A binder for shikimate kinase faced an awkward bit of chemistry at this site: aromatic and aliphatic side chains lay interspersed with charges of both signs, so covering a greasy patch could mean crowding a charge next door. All verdicts on binding here, like the structures behind them, came from computation rather than experiment.

The target sequence was: MILILIGYMASGKSTLGRILSKKLNYDFLDLDDYIENEEKTTVSDIFKSKGEIYFRKAETKYLMHILENKTNLIVSLGGGTPCYNNNMSLILEAKHAKSIYLKASIPTLVTRLNKEKSKRPLIAHIETDELLTEFIGKHLFERNQFYSQANITVSTDNKTETEIIEDLVLKLF

The starting design, a 77-residue minibinder, was: MSELALKVKKAYRALANEEGQDYTDEDVDEVFDYIYRRYISSSDPAASKRRAEYLLSLILNEEGHKEFFEILYQLRS

A model of the two together, with the target as the first chain:
């Protein structure tokens, strides 16, 4: 079975994905890392040298390859991945795949992202919590129609990693 | 779209062409519309101006290009 983790940035996809993979004795894969390894460069360099349209075609190609050829795997997607092309449909139509939306409220995301501002050029220059709330809210509003299609939704608000993993295991099995 | 945002678009088009991206004018319009809506645009006009000015400063200076494409990646990620 393949487990597909989706959600906004700072929802904990890679961290929780690694913990869950150890618990299930599954492999773990971050799709953006996989693309970087296959293309032998960084995603930002792909955007620079070949453009975003090329990246989105490659993203769909590698996602299809994973869905068709892998098993016993947890895949962390970029927050935008479900929102482009037919990617969400491909995930939902794959009979051996289950999608998991790791949901965090906007206040929770603002709190987490404030701790990471210096590490994220996208938000580094957003001066106030009010402006950061607006920024996140606009992105999440447009993306939520894709995230809400996931087979399973788990809230991460006010839960430890252990509690979230226990909830995930109960909903999976 | 503001005169400043149009300057950012023109600068982005030149950068995409300089990097050898095989983009049509329509491709550039699509990508820039996303940058405008998700990064530049805000209910606070002063924030919109600061974001547009910041992107323009990155695009116009070669040492800023890495950060510009990192922002674009994070925005689309």
């Amino acid at each position: 079975m393949i487990l597909i983790l989706i959600g906004y940035m700072a929802s904990g996809k890679s961290t929780l994905g690694r913990i869950l993979s150890k618990k299930l004795n599954y492999d773990f894969l971050d799709l953006d890392d996989y693309i970087e390894n296959e293309e032998k460069t960084t995603v930002s360099d792909i955007f620079k040298s070949k453009g975003e349209i090329y990246f989105r075609k490659a993203e769909t190609k590698y996602l299809m390859h994973i869905l068709e050829n892998k098993t016993n795997l947890i895949v962390s997607l970029g927050g935008g991945t479900p929102c482009y092309n037919n990617n969400m449909s491909l995930i939902l139509e794959a009979k051996h795949a289950k999608s998991i939306y790791l949901k965090a409220s906007i206040p929770t995301l603002v709190t987490r992202l404030n701790k990471e501002k210096s590490k994220r050029p996208l938000i580094a220059h957003i001066e106030t919590d009010e402006l950061l709330t607006e920024f996140i809210g606009k992105h999440l509003f447009e993306r939520n129609q894709f995230y809400s299609q996931a087979n399973i939704t788990v809230s991460t608000d006010n839960k430890t990693e252990t509690e979230i993993i226990e909830d995930l295991v109960l909903k999976l099995f | 779209m503001s005169e400043l945002a149009l300057k950012v678009k023109k600068a982005y088009r030149a950068l995409a062409n300089e990097e050898g991206q095989d983009y049509t004018d329509e491709d550039v319009d699509e990508v820039f519309d996303y940058i405008y809506r998700r990064y530049i645009s805000s209910s606070d006009p002063a924030a919109s101006k600061r974001r547009a000015e910041y992107l323009l400063s990155l695009i116009l200076n070669e040492e800023g290009h890495k950060e510009f494409f990192e922002i674009l990646y994070q925005l689309r990620s």

The binder's fourth helix lay against the target's Phe47, Pro121 and Leu122, while its second helix met the target's Lys138, His139 and Glu142. A script chose the substitutions, always applying them to the running best.

The first step combined E19P, R38K and L75A, and the predicted verdict was strongly destabilizing for binding. In the binder's first helix, Pro19 gave up a salt bridge to the target's Lys48, and in the fourth, Ala75 no longer reached the target's Leu122. Lys38 preserved the salt bridge to the target's Glu142, making the other substitutions likelier culprits.

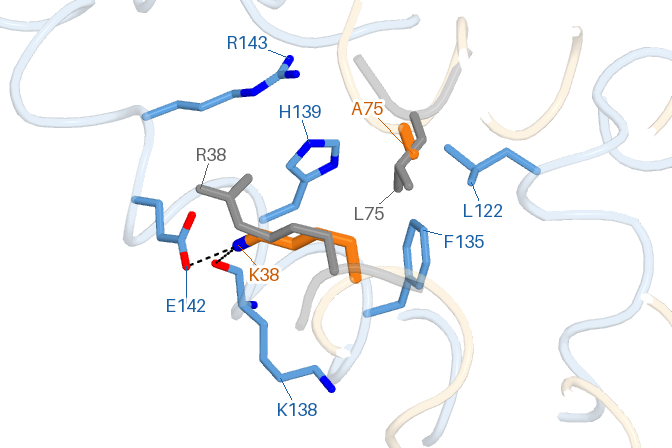
R38K and L75A near the target's Leu122, His139 and Glu142, with old side chains gray, new ones orange and target residues blue. These views use one predicted model apiece and draw its polar contacts as dashes; the discussion ignores those that don't recur across predictions.

The sequence containing Y34E, R38L and K66E was predicted to bind more tightly, and became the running best. In the second helix, Tyr34 had only grazed the target, whereas Glu34 hydrogen-bonded to its Tyr84, despite nearby acids. Leu38 traded a salt bridge for packing against the target's Lys138 and His139. Position 66 made no lasting contact either way, so the gain plausibly came from the second helix.

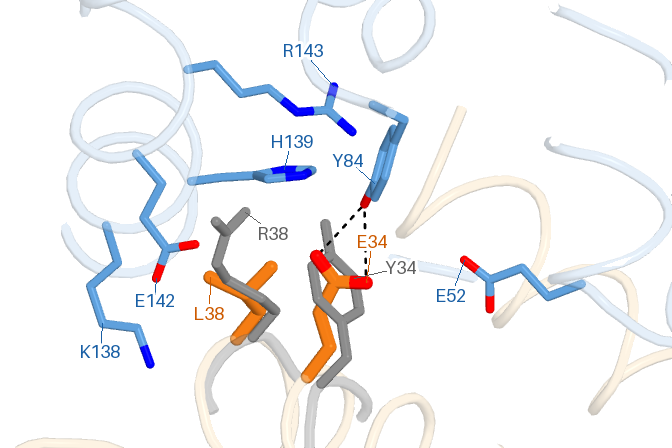
R38L and Y34E beside the target's Tyr84, Lys138, His139 and Glu142.

With D22P, E30Y and L75W, the binder was expected to bind much less tightly. Pro22 settled against the target's Lys50, while position 30 stayed clear of the interface. Trp75 added packing on the target's His139, but the binder's Leu38 lost its own contact there and Glu34 lost its hydrogen bond. The bulky indole may have displaced its neighbors.

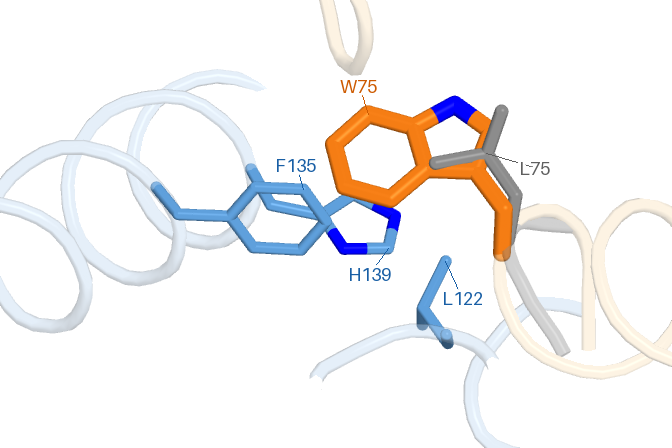
L75W among the target's Leu122, Phe135 and His139.

E19Y, S41Q and Y73I together were expected to weaken binding greatly. No reliable pose emerged, leaving only the old contacts as clues. The binder's Tyr73 had hydrogen-bonded to the target's Asp32 and packed against its Val43 and Phe47, a double role isoleucine could not fill. The changes at binder positions 19 and 41, which had touched the target's Lys48 and Lys138, might also have mattered.

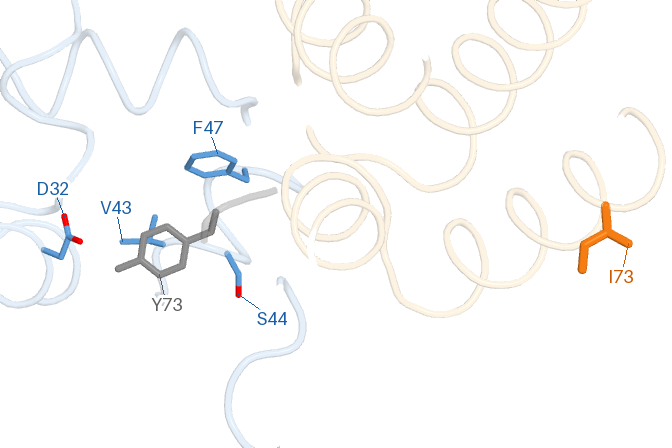
Y73I laid onto the earlier design's pose, near the target's Asp32, Val43 and Phe47.

If I had to sum up the prediction for D27E, Y54L and Q74E in a word, it would be neutral, so the running best stayed put. Glu27 still touched the target's Ile53, and Glu74 kept glutamine's packing and its hydrogen bond to the backbone of the target's Leu122. Leu54, in the third helix, lost a hydrogen bond to the target's His125 but still packed there, suggesting that bond was dispensable.

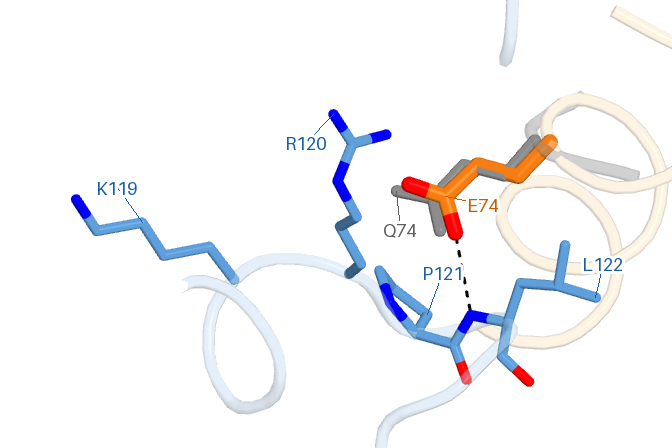
Q74E beside the target's Arg120, Pro121 and Leu122.

For E19K, E30Y and Q74E, the computed verdict was severely destabilizing, with no trustworthy pose. Glu74 had just been tolerated, which cast suspicion on its companions. Lys19 would have brought a positive charge toward the target's Lys48, though Tyr30 had also appeared in an earlier losing step.

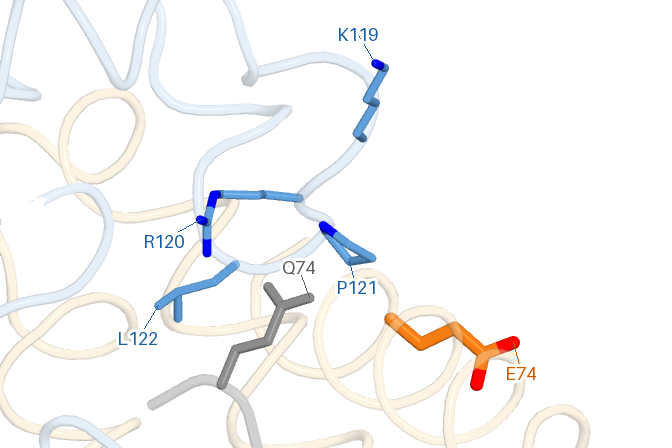
Q74E laid onto the earlier design's pose, by the target's Arg120 and Leu122.

The sequence carrying Y39M, R51L and S77D was predicted to bind far more loosely. Met39 lost the tyrosine's contact with the target's Leu122. At the binder's tip, Asp77 hydrogen-bonded to the backbone of the target's Gly79 but put a negative charge near its Asp32. Leu51 removed a positive charge from beside the target's Lys138, and any relief this offered was apparently outweighed.

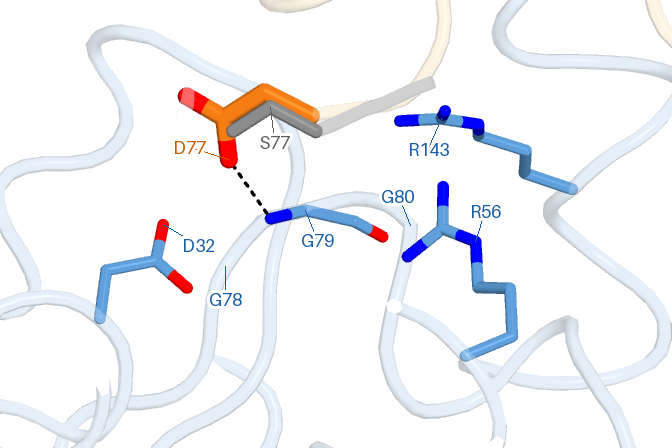
S77D near the target's Asp32, Gly79 and Arg143.

With Y23L, S42R and E67W, the binder was expected to hold on much less tightly. In the loop after the first helix, Leu23 lost the tyrosine's packing against the target's Gly51 and Ile53. Arg42 reached the target's Phe135, but sacrificed a hydrogen bond to its Glu134 and placed a like charge near its Lys138. Trp67 simply inherited the contact with the target's Pro121, so the loop changes offered the clearer explanation.

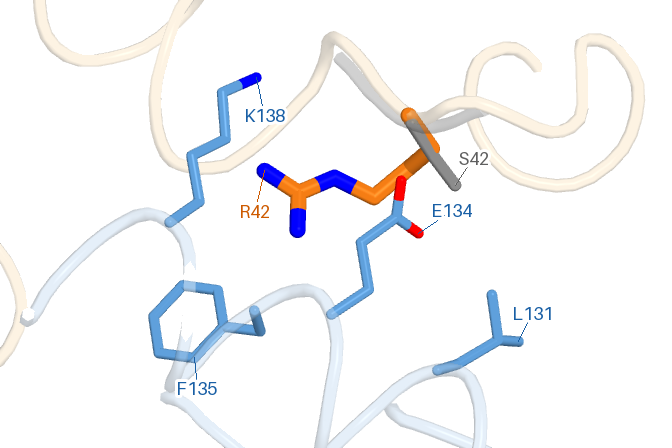
S42R alongside the target's Glu134, Phe135 and Lys138.

D27E, L72Q and R76M were expected to improve binding, and all were carried into the new running best. Near the end of the fourth helix, Arg76 had formed a salt bridge with the target's Glu52 while sitting close to its Arg56. Met76 kept the packing on the target's Phe47 and Glu52 without any charge, and escaping repulsion may have been worth more than the bridge. Glu27 and Gln72 retained their predecessors' contacts with the target's Ile53 and Phe47, though no variant separated their contributions from methionine's.

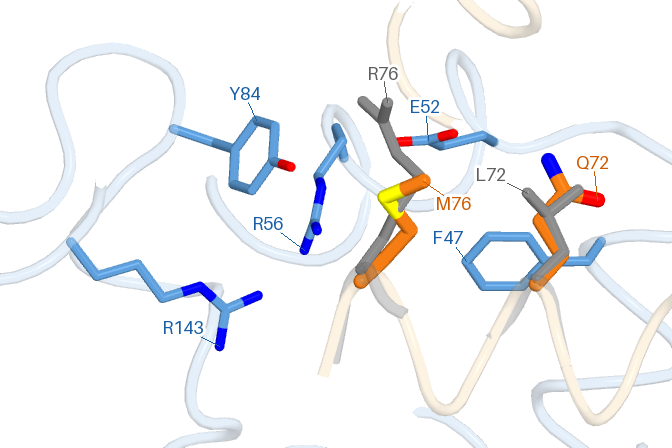
R76M and L72Q around the target's Phe47, Glu52 and Arg56.

In a word, the forecast for V31A, E34M and L75M was worse. Shrinking the binder's Val31 cost it packing on the target's Glu52 and Ile53. Met34 still lay against the target's Tyr84 but lost the hydrogen bond, while Met75 kept touching the target's Leu122 and dropped a backbone hydrogen bond to its His139.

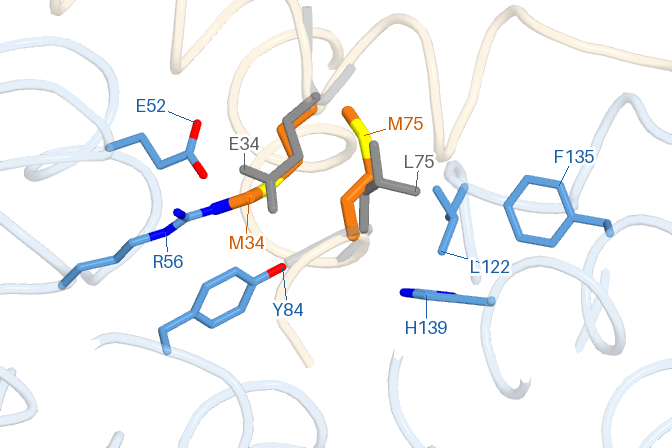
L75M and E34M with the target's Tyr84, Leu122 and His139.

The next step brought E34L, S43H and S77T, and the modelled verdict was destabilizing. His43 maintained the hydrogen bonding to the target's Glu134, and Thr77 added a bond to its Asp32. Leu34, however, could only pack against the target's Tyr84, again suggesting that a polar partner suited that hydroxyl.

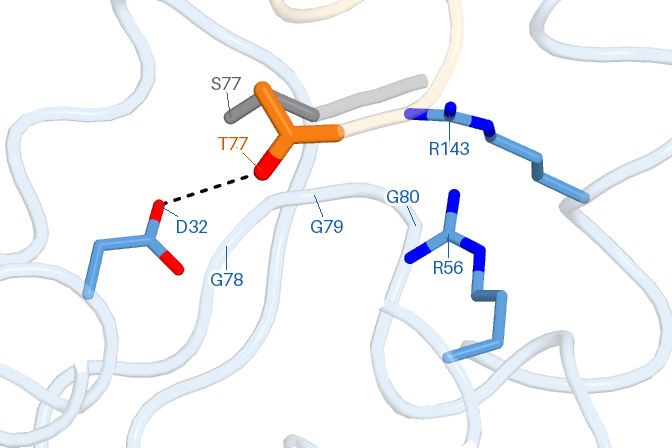
S77T near the target's Asp32 and Arg143.

The sequence containing S41K, I71Q and Q74N was predicted to bind much more loosely, in a shifted pose. Lys41 lay against the target's Lys138, and Gln71 gave up isoleucine's contact with its Pro121. The shorter Asn74 left the target's Arg120 and Leu122 altogether, with Gln71 taking over there. Weakening the fourth helix's grip on this loop may have let the binder slide.

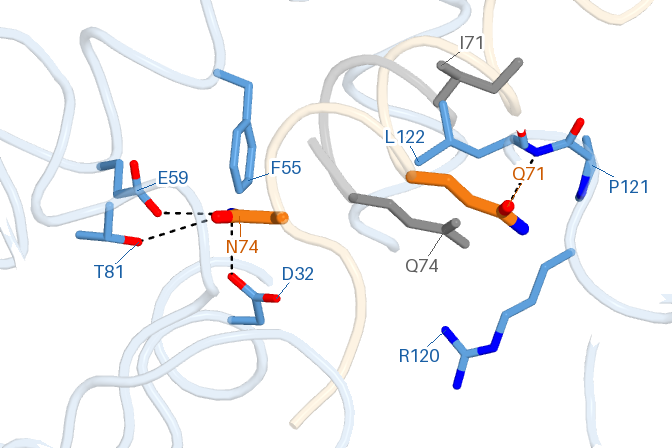
Q74N and I71Q near the target's Asp32, Pro121 and Leu122, with the old binder laid onto the new pose.

With E34L, Y54H and S77H, the binder was expected to bind less tightly. His77 nestled among the target's Phe47, Phe55 and Tyr84 and hydrogen-bonded to its Glu52 and Glu59. Those additions apparently did not offset the losses: Leu34 hardly reached the target, and His54 packed on the target's His125 without a hydrogen bond.

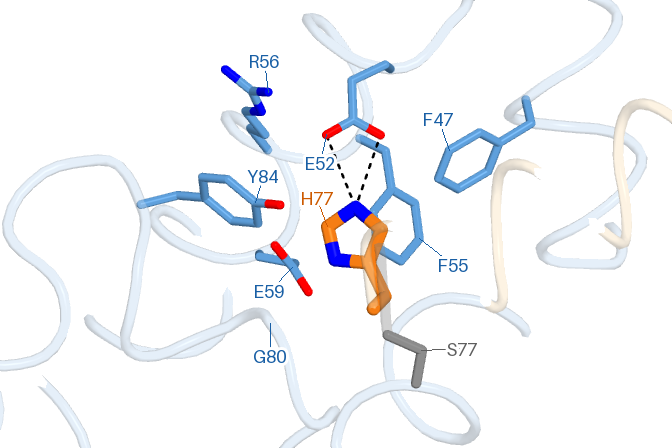
S77H among the target's Phe47, Glu52, Phe55, Glu59 and Tyr84.

Q21E, E34H and Y73F were expected to weaken binding. Binder Gln21 had hydrogen-bonded to the backbone of the target's Phe47 and Lys48, but glutamate, lacking the amide donor, made no lasting contact. His34 switched from the target's Tyr84 to its Glu142. Phe73 packed as before but had no hydroxyl for the target's Asp32.

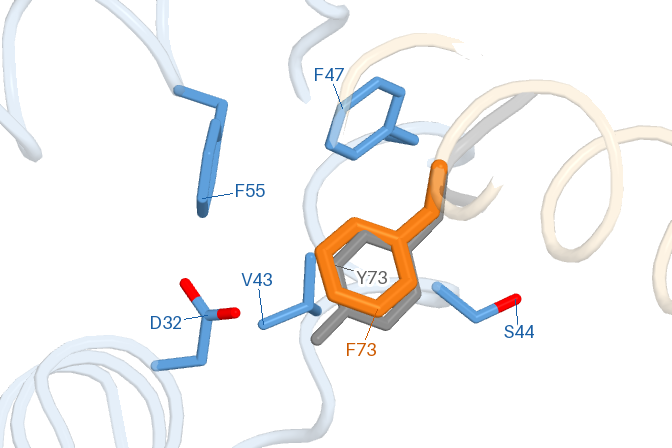
Y73F beside the target's Asp32, Val43 and Phe47.

Summed up briefly, the prediction for Y23F, R37K and Y39E was far worse. Phe23 still packed on the target's Ile53 but lost hydrogen bonds to the backbone of its Lys50 and Tyr54. Lys37 kept the salt bridge to the target's Glu142, though not the packing. Glu39 scarcely met the target's Leu122 and Phe135, greasy partners ill suited to a carboxylate.

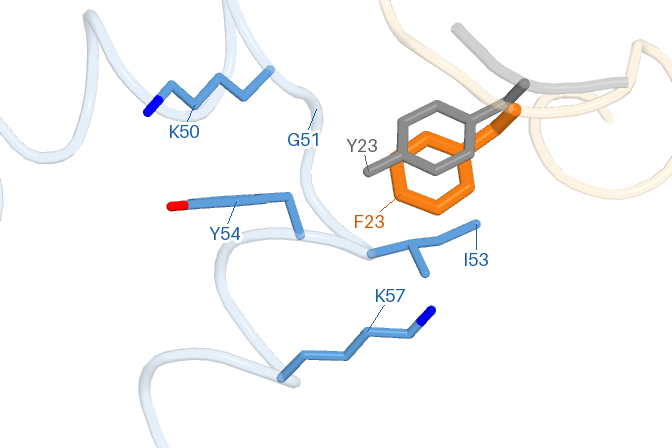
Y23F near the target's Lys50, Ile53 and Tyr54.

For L38Y, E70Y and L75E, the computed verdict was strongly destabilizing, and the pose moved. Tyr38 spread across the target's Phe135, Lys138, His139 and Glu142, while Tyr70 stayed on its Pro121. Glu75 pressed a charge against the target's Leu122, a likely penalty, and the binder's Glu19 and Gln21 lost contacts around the target's Lys48.

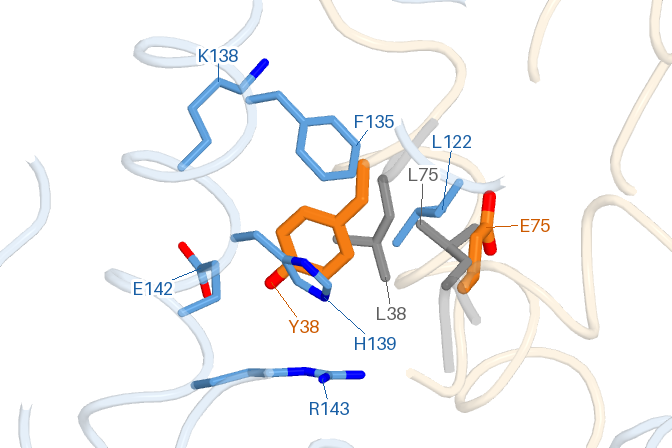
L75E and L38Y by the target's Leu122, Phe135, His139 and Glu142.

The overall best therefore carried Y34E, R38L, K66E, D27E, L72Q and R76M. It was predicted to bind far better than the starting design, with a confidently modelled interface.

Its sequence was: MSELALKVKKAYRALANEEGQDYTDEEVDEVFDEIYRLYISSSDPAASKRRAEYLLSLILNEEGHEEFFEIQYQLMS

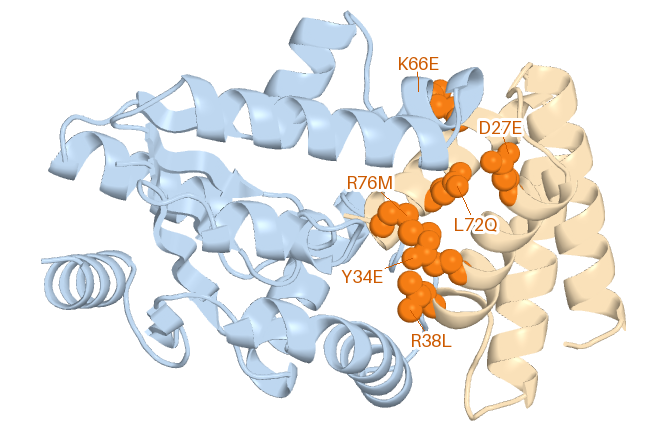
The whole final complex, with the target pale blue, the binder pale orange and side chains that differ from the start as orange spheres.

Because substitutions always came in groups, the lessons remained inferences. Along the binder's fourth helix, the predictions favored Ile71 and Leu75 against the target's Leu122, glutamine or glutamate at 74 to reach its backbone, Tyr73 to serve both Asp32 and Phe47 of the target, and uncharged Met76 near its Arg56. In the second helix, they favored Glu34 for the target's Tyr84, Arg37 for its Glu142, and hydrophobic cover from Val31, Leu38 and Tyr39. At the edge, binder Glu19 faced the target's Lys48, while Gln21 and Tyr23 supplied hydrogen bonds to the target's backbone.

The predictions disfavored variants that stripped away those polar groups, set charges against the target's Leu122, or brought like charges toward its Asp32 and Lys138. Extra contacts were no guarantee either, as bulkier side chains at binder positions 38, 75 and 77 touched more of the target in designs expected to bind less well.